The target is a DUF2188 domain-containing protein from Actinokineospora, possibly a single domain of it.

Target sequence: MFEPILANYTRDGDDWKVEVTGGDEVLTATAPGLIAARDQADQLAERIAPGDQPRTVVHTLDGDALGFTTAYLTARLATPPPGPPPATDEATTA

Starting antibody Fv, numbered sequentially along each chain: VH: EVQLQQSGAELVKPGASVKLSCTSSGFTFPNDYIQWVKQRPEEGLEWIGRIHPILKQVKYDPKFQGKATITVDTSSNTAYLQLNSLTSEDTALYYCTRLEFDDLKTFDYWGQGTLVTVSA VL: DIQMTQSPASLSASVGETVTITCRASGNIGFFLSWFQQKQGKSPQLLVYSASNLADGVPSRFSGSGSGTQYSLKINSLQPEDFGTYYCQHLGRTPFTFGGGTKLEIK

The predicted pose of the binder on its target:
Amino acid sequence: MFEPILANYTRDGDDWKVEVTGGDEVLTATAPGLIAARDQADQLAERIAPGDQPRTVVHTLDGDALGFTTAYLTARLATPPPGPPPATDEATTA
Amino acid sequence: EVQLQQSGAELVKPGASVKLSCTSSGFTFPNDYIQWVKQRPEEGLEWIGRIHPILKQVKYDPKFQGKATITVDTSSNTAYLQLNSLTSEDTALYYCTRLEFDDLKTFDYWGQGTLVTVSA
Amino acid sequence: DIQMTQSPASLSASVGETVTITCRASGNIGFFLSWFQQKQGKSPQLLVYSASNLADGVPSRFSGSGSGTQYSLKINSLQPEDFGTYYCQHLGRTPFTFGGGTKLEIK
Repeated sequence: MFEPILANYTRDGDDWKVEVTGGDEVLTATAPGLIAARDQADQLAERIAPGDQPRTVVHTLDGDALGFTTAYLTARLATPPPGPPPATDEATTA
Repeated sequence: EVQLQQSGAELVKPGASVKLSCTSSGFTFPNDYIQWVKQRPEEGLEWIGRIHPILKQVKYDPKFQGKATITVDTSSNTAYLQLNSLTSEDTALYYCTRLEFDDLKTFDYWGQGTLVTVSA
Repeated sequence: DIQMTQSPASLSASVGETVTITCRASGNIGFFLSWFQQKQGKSPQLLVYSASNLADGVPSRFSGSGSGTQYSLKINSLQPEDFGTYYCQHLGRTPFTFGGGTKLEIK
């Protein structure tokens, strides 16, 4: 009954691919970064197990759960907290 | 509300084996690692190893390779630590502990500890 | 394997003083360093995670700092309830070794 949903991440060049498996269903997505890839995996997991009874999602990087956790937290901690938008001196493209 | 309940104290003979348990309550079986930690009064905390309860992946500190075996039973939300070929050096308090990563926060949960006494 | 060198091993201080405990990792562990407090007869409790973030319920007189290989735990305005033993632990890669501990005694 409580079969977990597996989300396995791999690098695909400059992108990330995630394969989400639940029972007999396999869904995939590609994203430009690991944070975005996890957002896609969460949406795919919802498609596999919609409703009021969420299933555990296990995230792995190349089959390694610690590898995923380390990479994900590194990406999240390297992203500055939201603050007032900076002046757009380098991001201004006219 | 999350609790880790450990099995009771053990008094065992040298050369024997013992199996300690750690049962989770207040949540379903965690999708992060369950870890075991040894503490002798004068040596502080020693990390024994961890298991991913769903993937069944186990890692040990090399010092405990062959001494310790970590397993889980997901149907009962229970992790186990088996200690083999006991000696007086294994007399210690043994904790199970769990780390949970939620958003950018880390939470820890510790059992109350199980005292193992190895006595000739 | 990454080894944690924690200092000092013991420390006596008066109520109201500021104390600092340090940990050095033998290899780069980035921000993956936690601090724990263990009071006599109790299980350890998380004080600081990710080098500098206070766990819920931890008084603001505690602070953590550092990255890479050098980390510190600072306790401002030491209180009698801060008596106990403090440990660092890294979560860089297994084995997740602890520092040797710092026993803090109140004068």

All structures and effects on binding described here are a prediction model's presumably reasonable guesses, and none has been measured.

Trial 1 makes heavy-chain N31G in CDR-H1 and L55M in CDR-H2. The model cannot place the starting antibody reliably on the target, so neither old residue has an assignable partner. The pair comes out behind in the prediction, and the start remains the reference, the best design so far. The mutant's placement is equally uncertain, leaving no contacts to explain the result.

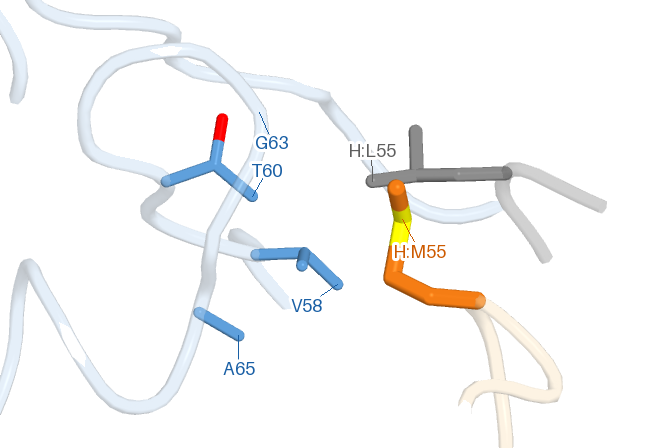
Heavy-chain L55M, with the old side chain in gray, the new one in orange, and target V58, T60, G63 and A65 in blue. The close-ups each come from a single predicted structure, whose polar contacts are dashed; only those that persist from model to model count as bonds in the text.

Trial 2 puts more hydrophobic bulk on the same loops with heavy-chain N31L and I54F. This design is less likely to bind than the reference, by the model. It finds no definite orientation, which suggests that extra nonpolar surface here is not enough to establish an interface.

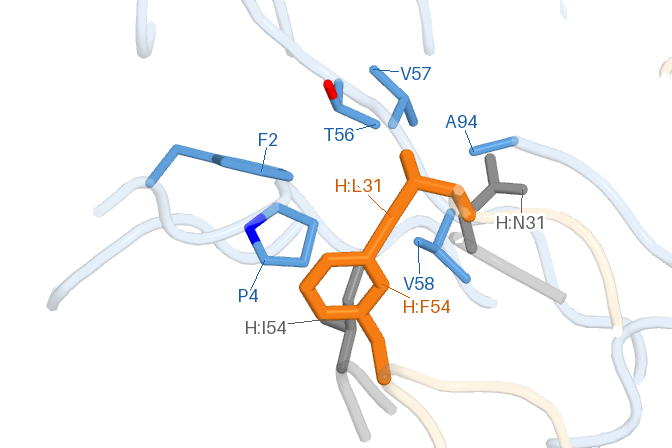
Heavy-chain I54F and N31L, with target F2, P4, T56, V57, V58 and A94.

In trial 3, heavy-chain L55V shortens an aliphatic side chain, while light-chain F31D exchanges an aromatic ring in CDR-L1 for a negative charge. The combination is predicted to be damaging. With the complex still ill defined, neither mutation can be singled out.

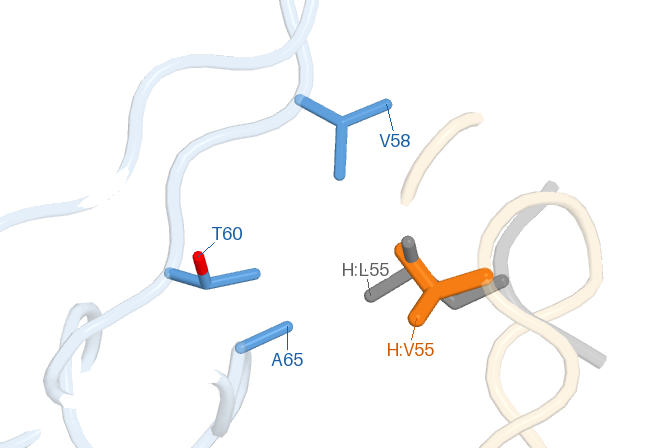
Heavy-chain L55V, with target V58, T60 and A65.

Trial 4 combines heavy-chain Q57N in CDR-H2 with D103P and L104I in CDR-H3. The mutant is predicted to bind more weakly. Proline and the beta-branched isoleucine both restrict a loop's shape, but there is no dependable interface against which to check that explanation.

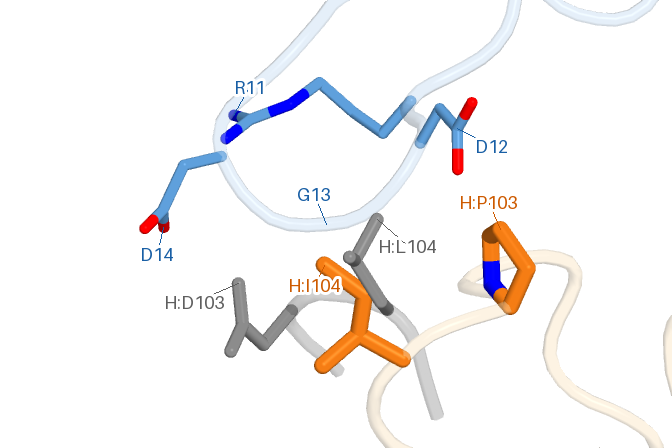
Heavy-chain D103P and L104I, with the old binder overlaid on the new pose and target R11, D12, G13 and D14.

Trial 5 changes CDR-H2 alone, replacing a polar ring through heavy-chain H52V and moving a side-chain branch through I54L. It falls behind in the prediction, so the start is still the reference. The docking remains uncertain and offers no reason.

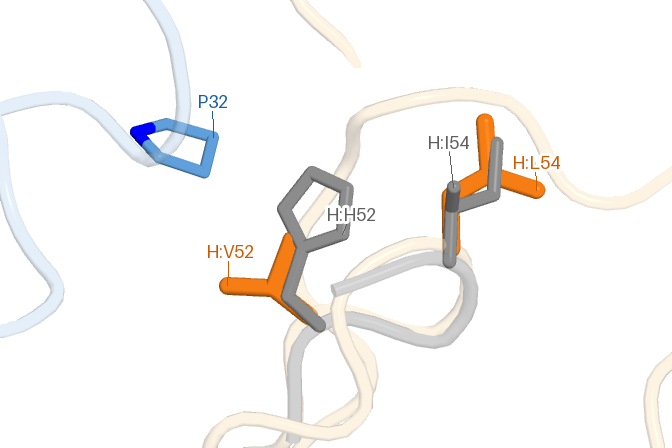
Heavy-chain I54L and H52V, with the old binder overlaid on the new pose and target P32.

Trial 6 makes a single mutation, heavy-chain F101A, removing a CDR-H3 ring that has no assignable partner. It is predicted to stabilize the complex greatly and becomes the reference. The antibody now has a defined position, with the backbone of heavy-chain A101 hydrogen bonding to T69 in a target helix. A plausible reading is that the small side chain lets the loop's main chain approach the helix. Trimming a side chain can improve a fit even though it removes potential contact surface.

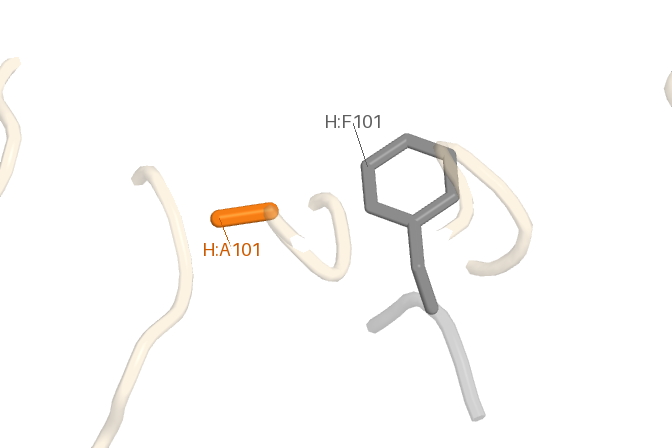
Heavy-chain F101A, with the old binder overlaid on the new pose.

Trial 7 tests heavy-chain F29L in CDR-H1, where the phenylalanine only grazes T56 on a target strand. The mutation is predicted to be tolerated, with essentially no change, and is not carried forward. Leucine makes no lasting contact with the target, so the ring's faint contact probably contributes little.

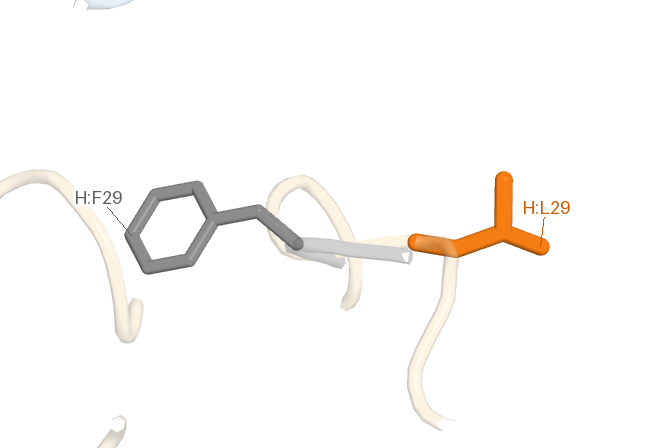
Heavy-chain F29L, with the old binder overlaid on the new pose.

Trial 8 brings together heavy-chain R50W, D102Q and L104Y. In CDR-H2, R50 brushes target L66. In CDR-H3, D102 lightly contacts target R38, H59, T69 and L73, and L104 rests against target L66 and T69. The set is predicted to be severely damaging and is discarded.

The tryptophan does settle against target L66, but the glutamine has no stable partner, the tyrosine lies on target L73, and the antibody shifts. Heavy-chain Y33 gains packing against target L66 and hydrogen bonds to target T69 and the A65 backbone. Meanwhile, heavy-chain A101 loses its bond to target T69, and light-chain F32 leaves target T70. The larger rings may push the antibody out of a better arrangement, though the removal of charges could also matter.

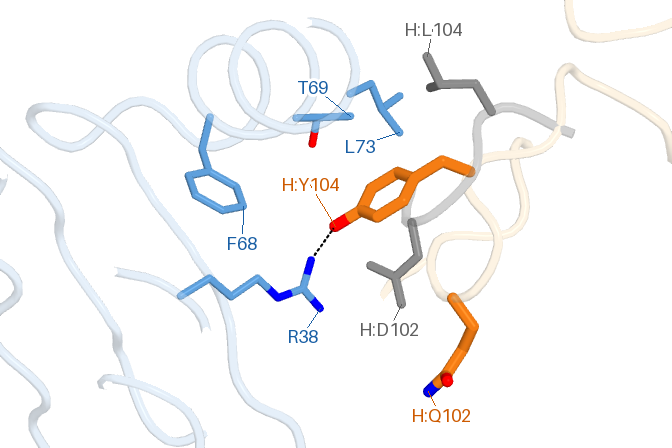
Heavy-chain L104Y and D102Q, with the old binder overlaid on the new pose and target R38, F68, T69 and L73.

Trial 9 makes heavy-chain N31D, R50W and I54M. Beforehand, N31 leans on target T56, R50 skims target L66, and I54 covers target P4 and V58. The mutations are predicted to destabilize the complex, and the reference stands.

Methionine keeps the isoleucine's partners, aspartate only grazes target T56 and V57, and tryptophan again presses on target L66. The antibody moves, heavy-chain Y33 switches hydrogen-bond partners, heavy-chain L104 leaves target L66, and the bond from heavy-chain A101 to target T69 disappears. Both trials containing R50W shift the pose and lose this bond, which casts suspicion on the tryptophan without isolating it.

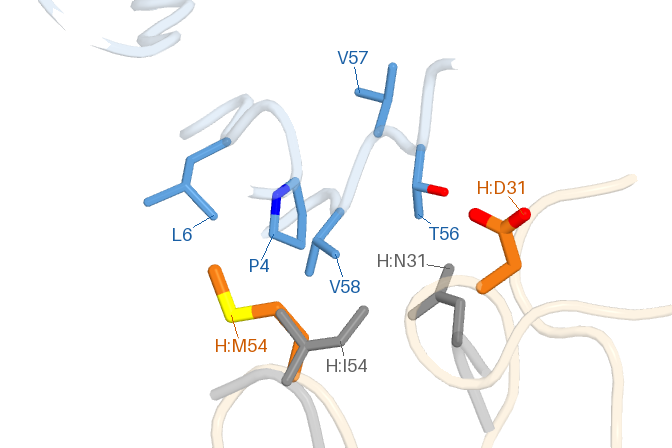
Heavy-chain I54M and N31D, with target P4, L6, T56, V57 and V58.

Trial 10 pairs heavy-chain P53V in CDR-H2 with light-chain R93N in CDR-L3. The proline has no persistent target contact, and the arginine just reaches target L66. This design comes out ahead in the prediction and becomes the reference. Valine likewise stays off the target and asparagine keeps the faint contact, while heavy-chain N31 and H52 lose their packing against target T56 and V58, respectively. The contacts do not explain the gain, which might instead reflect altered loop flexibility or charge.

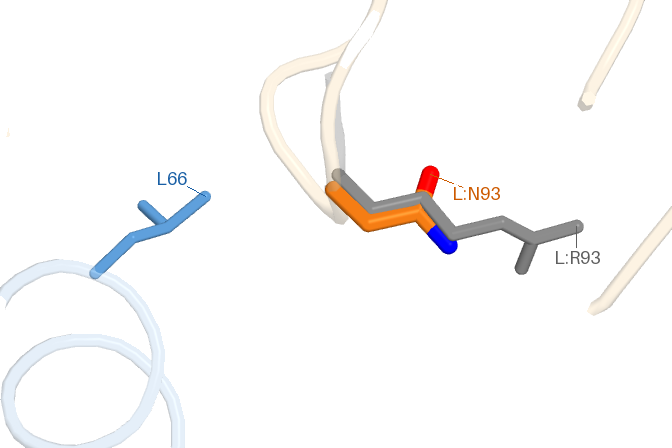
Light-chain R93N, with target L66.

Trial 11 introduces heavy-chain Y33F and light-chain G92S. The CDR-H1 tyrosine hydrogen bonds to the backbone of target L66, and the CDR-L3 glycine lightly touches target L66 and T70. The mutant is predicted to bind more tightly, and both mutations are kept. Phenylalanine gives up the hydrogen bond and nestles against target L66, while serine retains the glycine's marginal contacts. Nonpolar packing may suit this leucine-centred patch better than a hydroxyl, which must shed water to make its bond. The serine could also contribute.

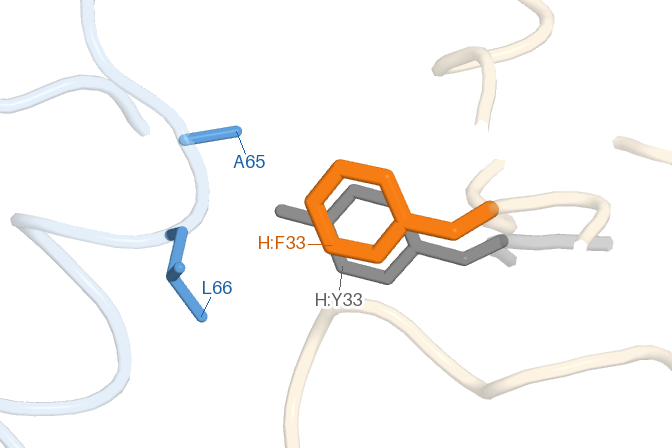
Heavy-chain Y33F, with target A65 and L66.

Trial 12 makes heavy-chain V58T and K105S, at CDR-H2 and CDR-H3 positions that do not engage the target, along with light-chain T94S, where threonine brushes target L66. The result is about level in the prediction, so the reference is unchanged. The new residues behave much like the old ones. Heavy-chain R50 sits more closely against target L66, with no evident net benefit.

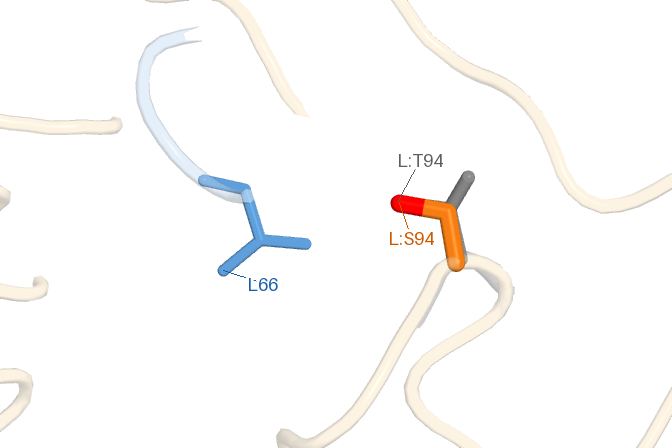
Light-chain T94S, with target L66.

In trial 13, light-chain T94S appears with heavy-chain P30G and D108S. The threonine skims target L66, the CDR-H1 proline lies against target T56, and the CDR-H3 aspartate has no regular target partner. Together the mutations are predicted to be advantageous, and all enter the reference. Glycine gives up the proline's contact, heavy-chain S108 stays clear of the target, and light-chain S94 still grazes target L66, so no new contact accounts for the gain. Because T94S also belongs to the neutral set in trial 12, the heavy-chain mutations are the likelier cause, perhaps by letting their loops relax.

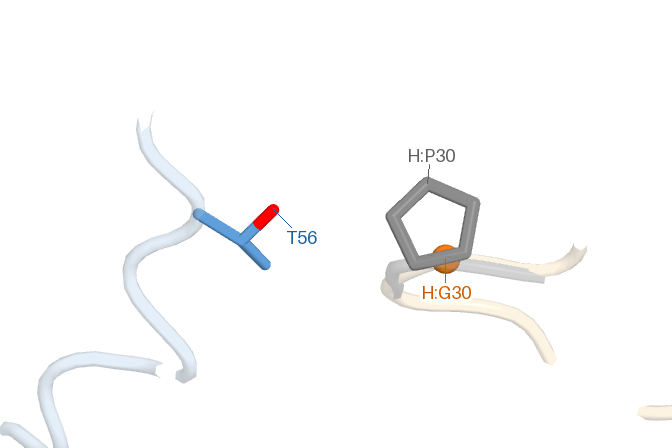
Heavy-chain P30G, with target T56.

Trial 14 makes heavy-chain R50K and L55A in CDR-H2. The arginine is in slight contact with target L66, and the leucine sits against target V58. By the model, this design is far less likely to bind, and it is dropped. Lysine preserves the slight contact, but alanine no longer reaches the target. Heavy-chain H52 gains packing against target A65, and heavy-chain Q57 bonds to that residue's backbone, without making up the loss. Removing hydrophobic cover from target V58 is the most direct explanation, although an effect of R50K cannot be excluded.

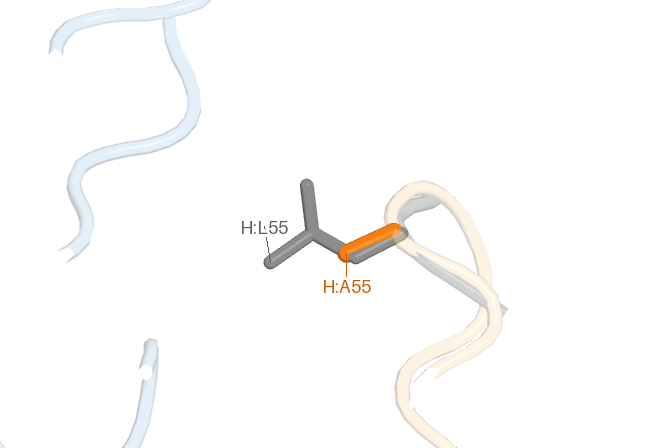
Heavy-chain L55A, with the old binder overlaid on the new pose.

Trial 15 combines heavy-chain G30A and A101F. The glycine has no lasting target contact, while the alanine's backbone bonds to target T69. The pair is predicted to bind more weakly and is not kept. Heavy-chain A30 grazes target T56, V57 and V58, and the restored phenylalanine lies against target T69 without the hydrogen bond. Heavy-chain L104 leaves target L66 and T69 for R76, with which heavy-chain D103 forms a salt bridge, and heavy-chain H52 moves from target V58 to A65. Read alongside trial 6, this suggests that a ring at heavy-chain position 101 fits only by displacing CDR-H3 from its preferred seat.

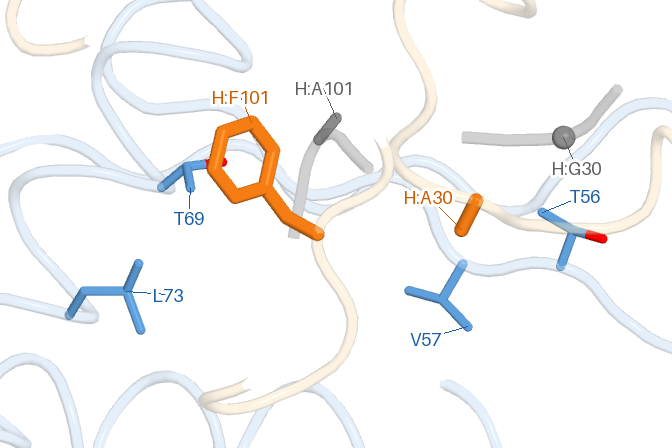
Heavy-chain A101F and G30A, with the old binder overlaid on the new pose and target T56, V57, T69 and L73.

The best design overall is the one from trial 13. It carries heavy-chain P30G, Y33F, P53V, F101A and D108S, with light-chain G92S, R93N and T94S. It comes out far ahead of the start in the prediction, and its interface is modelled with confidence.

Final sequence: VH: EVQLQQSGAELVKPGASVKLSCTSSGFTFGNDFIQWVKQRPEEGLEWIGRIHVILKQVKYDPKFQGKATITVDTSSNTAYLQLNSLTSEDTALYYCTRLEADDLKTFSYWGQGTLVTVSA VL: DIQMTQSPASLSASVGETVTITCRASGNIGFFLSWFQQKQGKSPQLLVYSASNLADGVPSRFSGSGSGTQYSLKINSLQPEDFGTYYCQHLSNSPFTFGGGTKLEIK

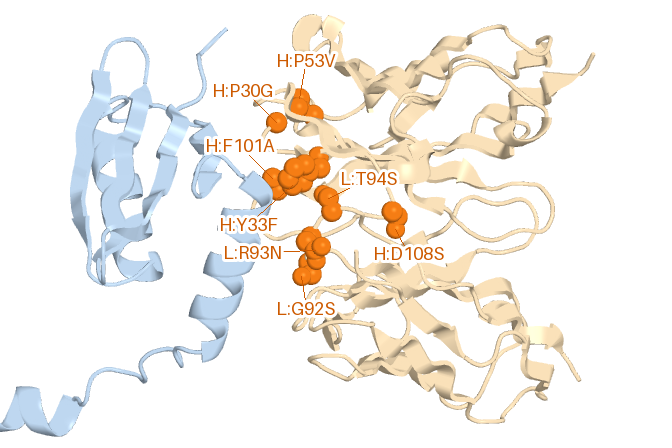
The whole final complex, with the target in pale blue, the binder in pale orange and the side chains that differ from the start as orange spheres.

For this target, the predictions favor mostly hydrophobic contact spanning a helical face and a strand. On the helical side, heavy-chain F33 covers target A65 and L66, heavy-chain L104 meets target L66 and T69, and light-chain F96 also closes on target L66. Aromatic rings continue along the helix, with light-chain F32 on target T70 and L73 and light-chain F31 on target L73 and L77. On the strand, target V58 is surrounded by heavy-chain N31, H52, I54 and L55, with I54 also reaching target P4. Aliphatic side chains of about leucine's size appear to suit heavy-chain positions 54 and 55.

Polar anchoring comes from heavy-chain Q57, bonded to the backbone of target G63, and from the backbone of heavy-chain A101, bonded to target T69. A small residue at position 101 is the best-supported preference, since a single mutation isolates it. With less certainty, the predictions also argue against large rings at heavy-chain positions 50 and 104 and against cutting back heavy-chain L55. New contacts, even a salt bridge, do not pay off in these models when CDR-H3 loses its backbone hold on the helix.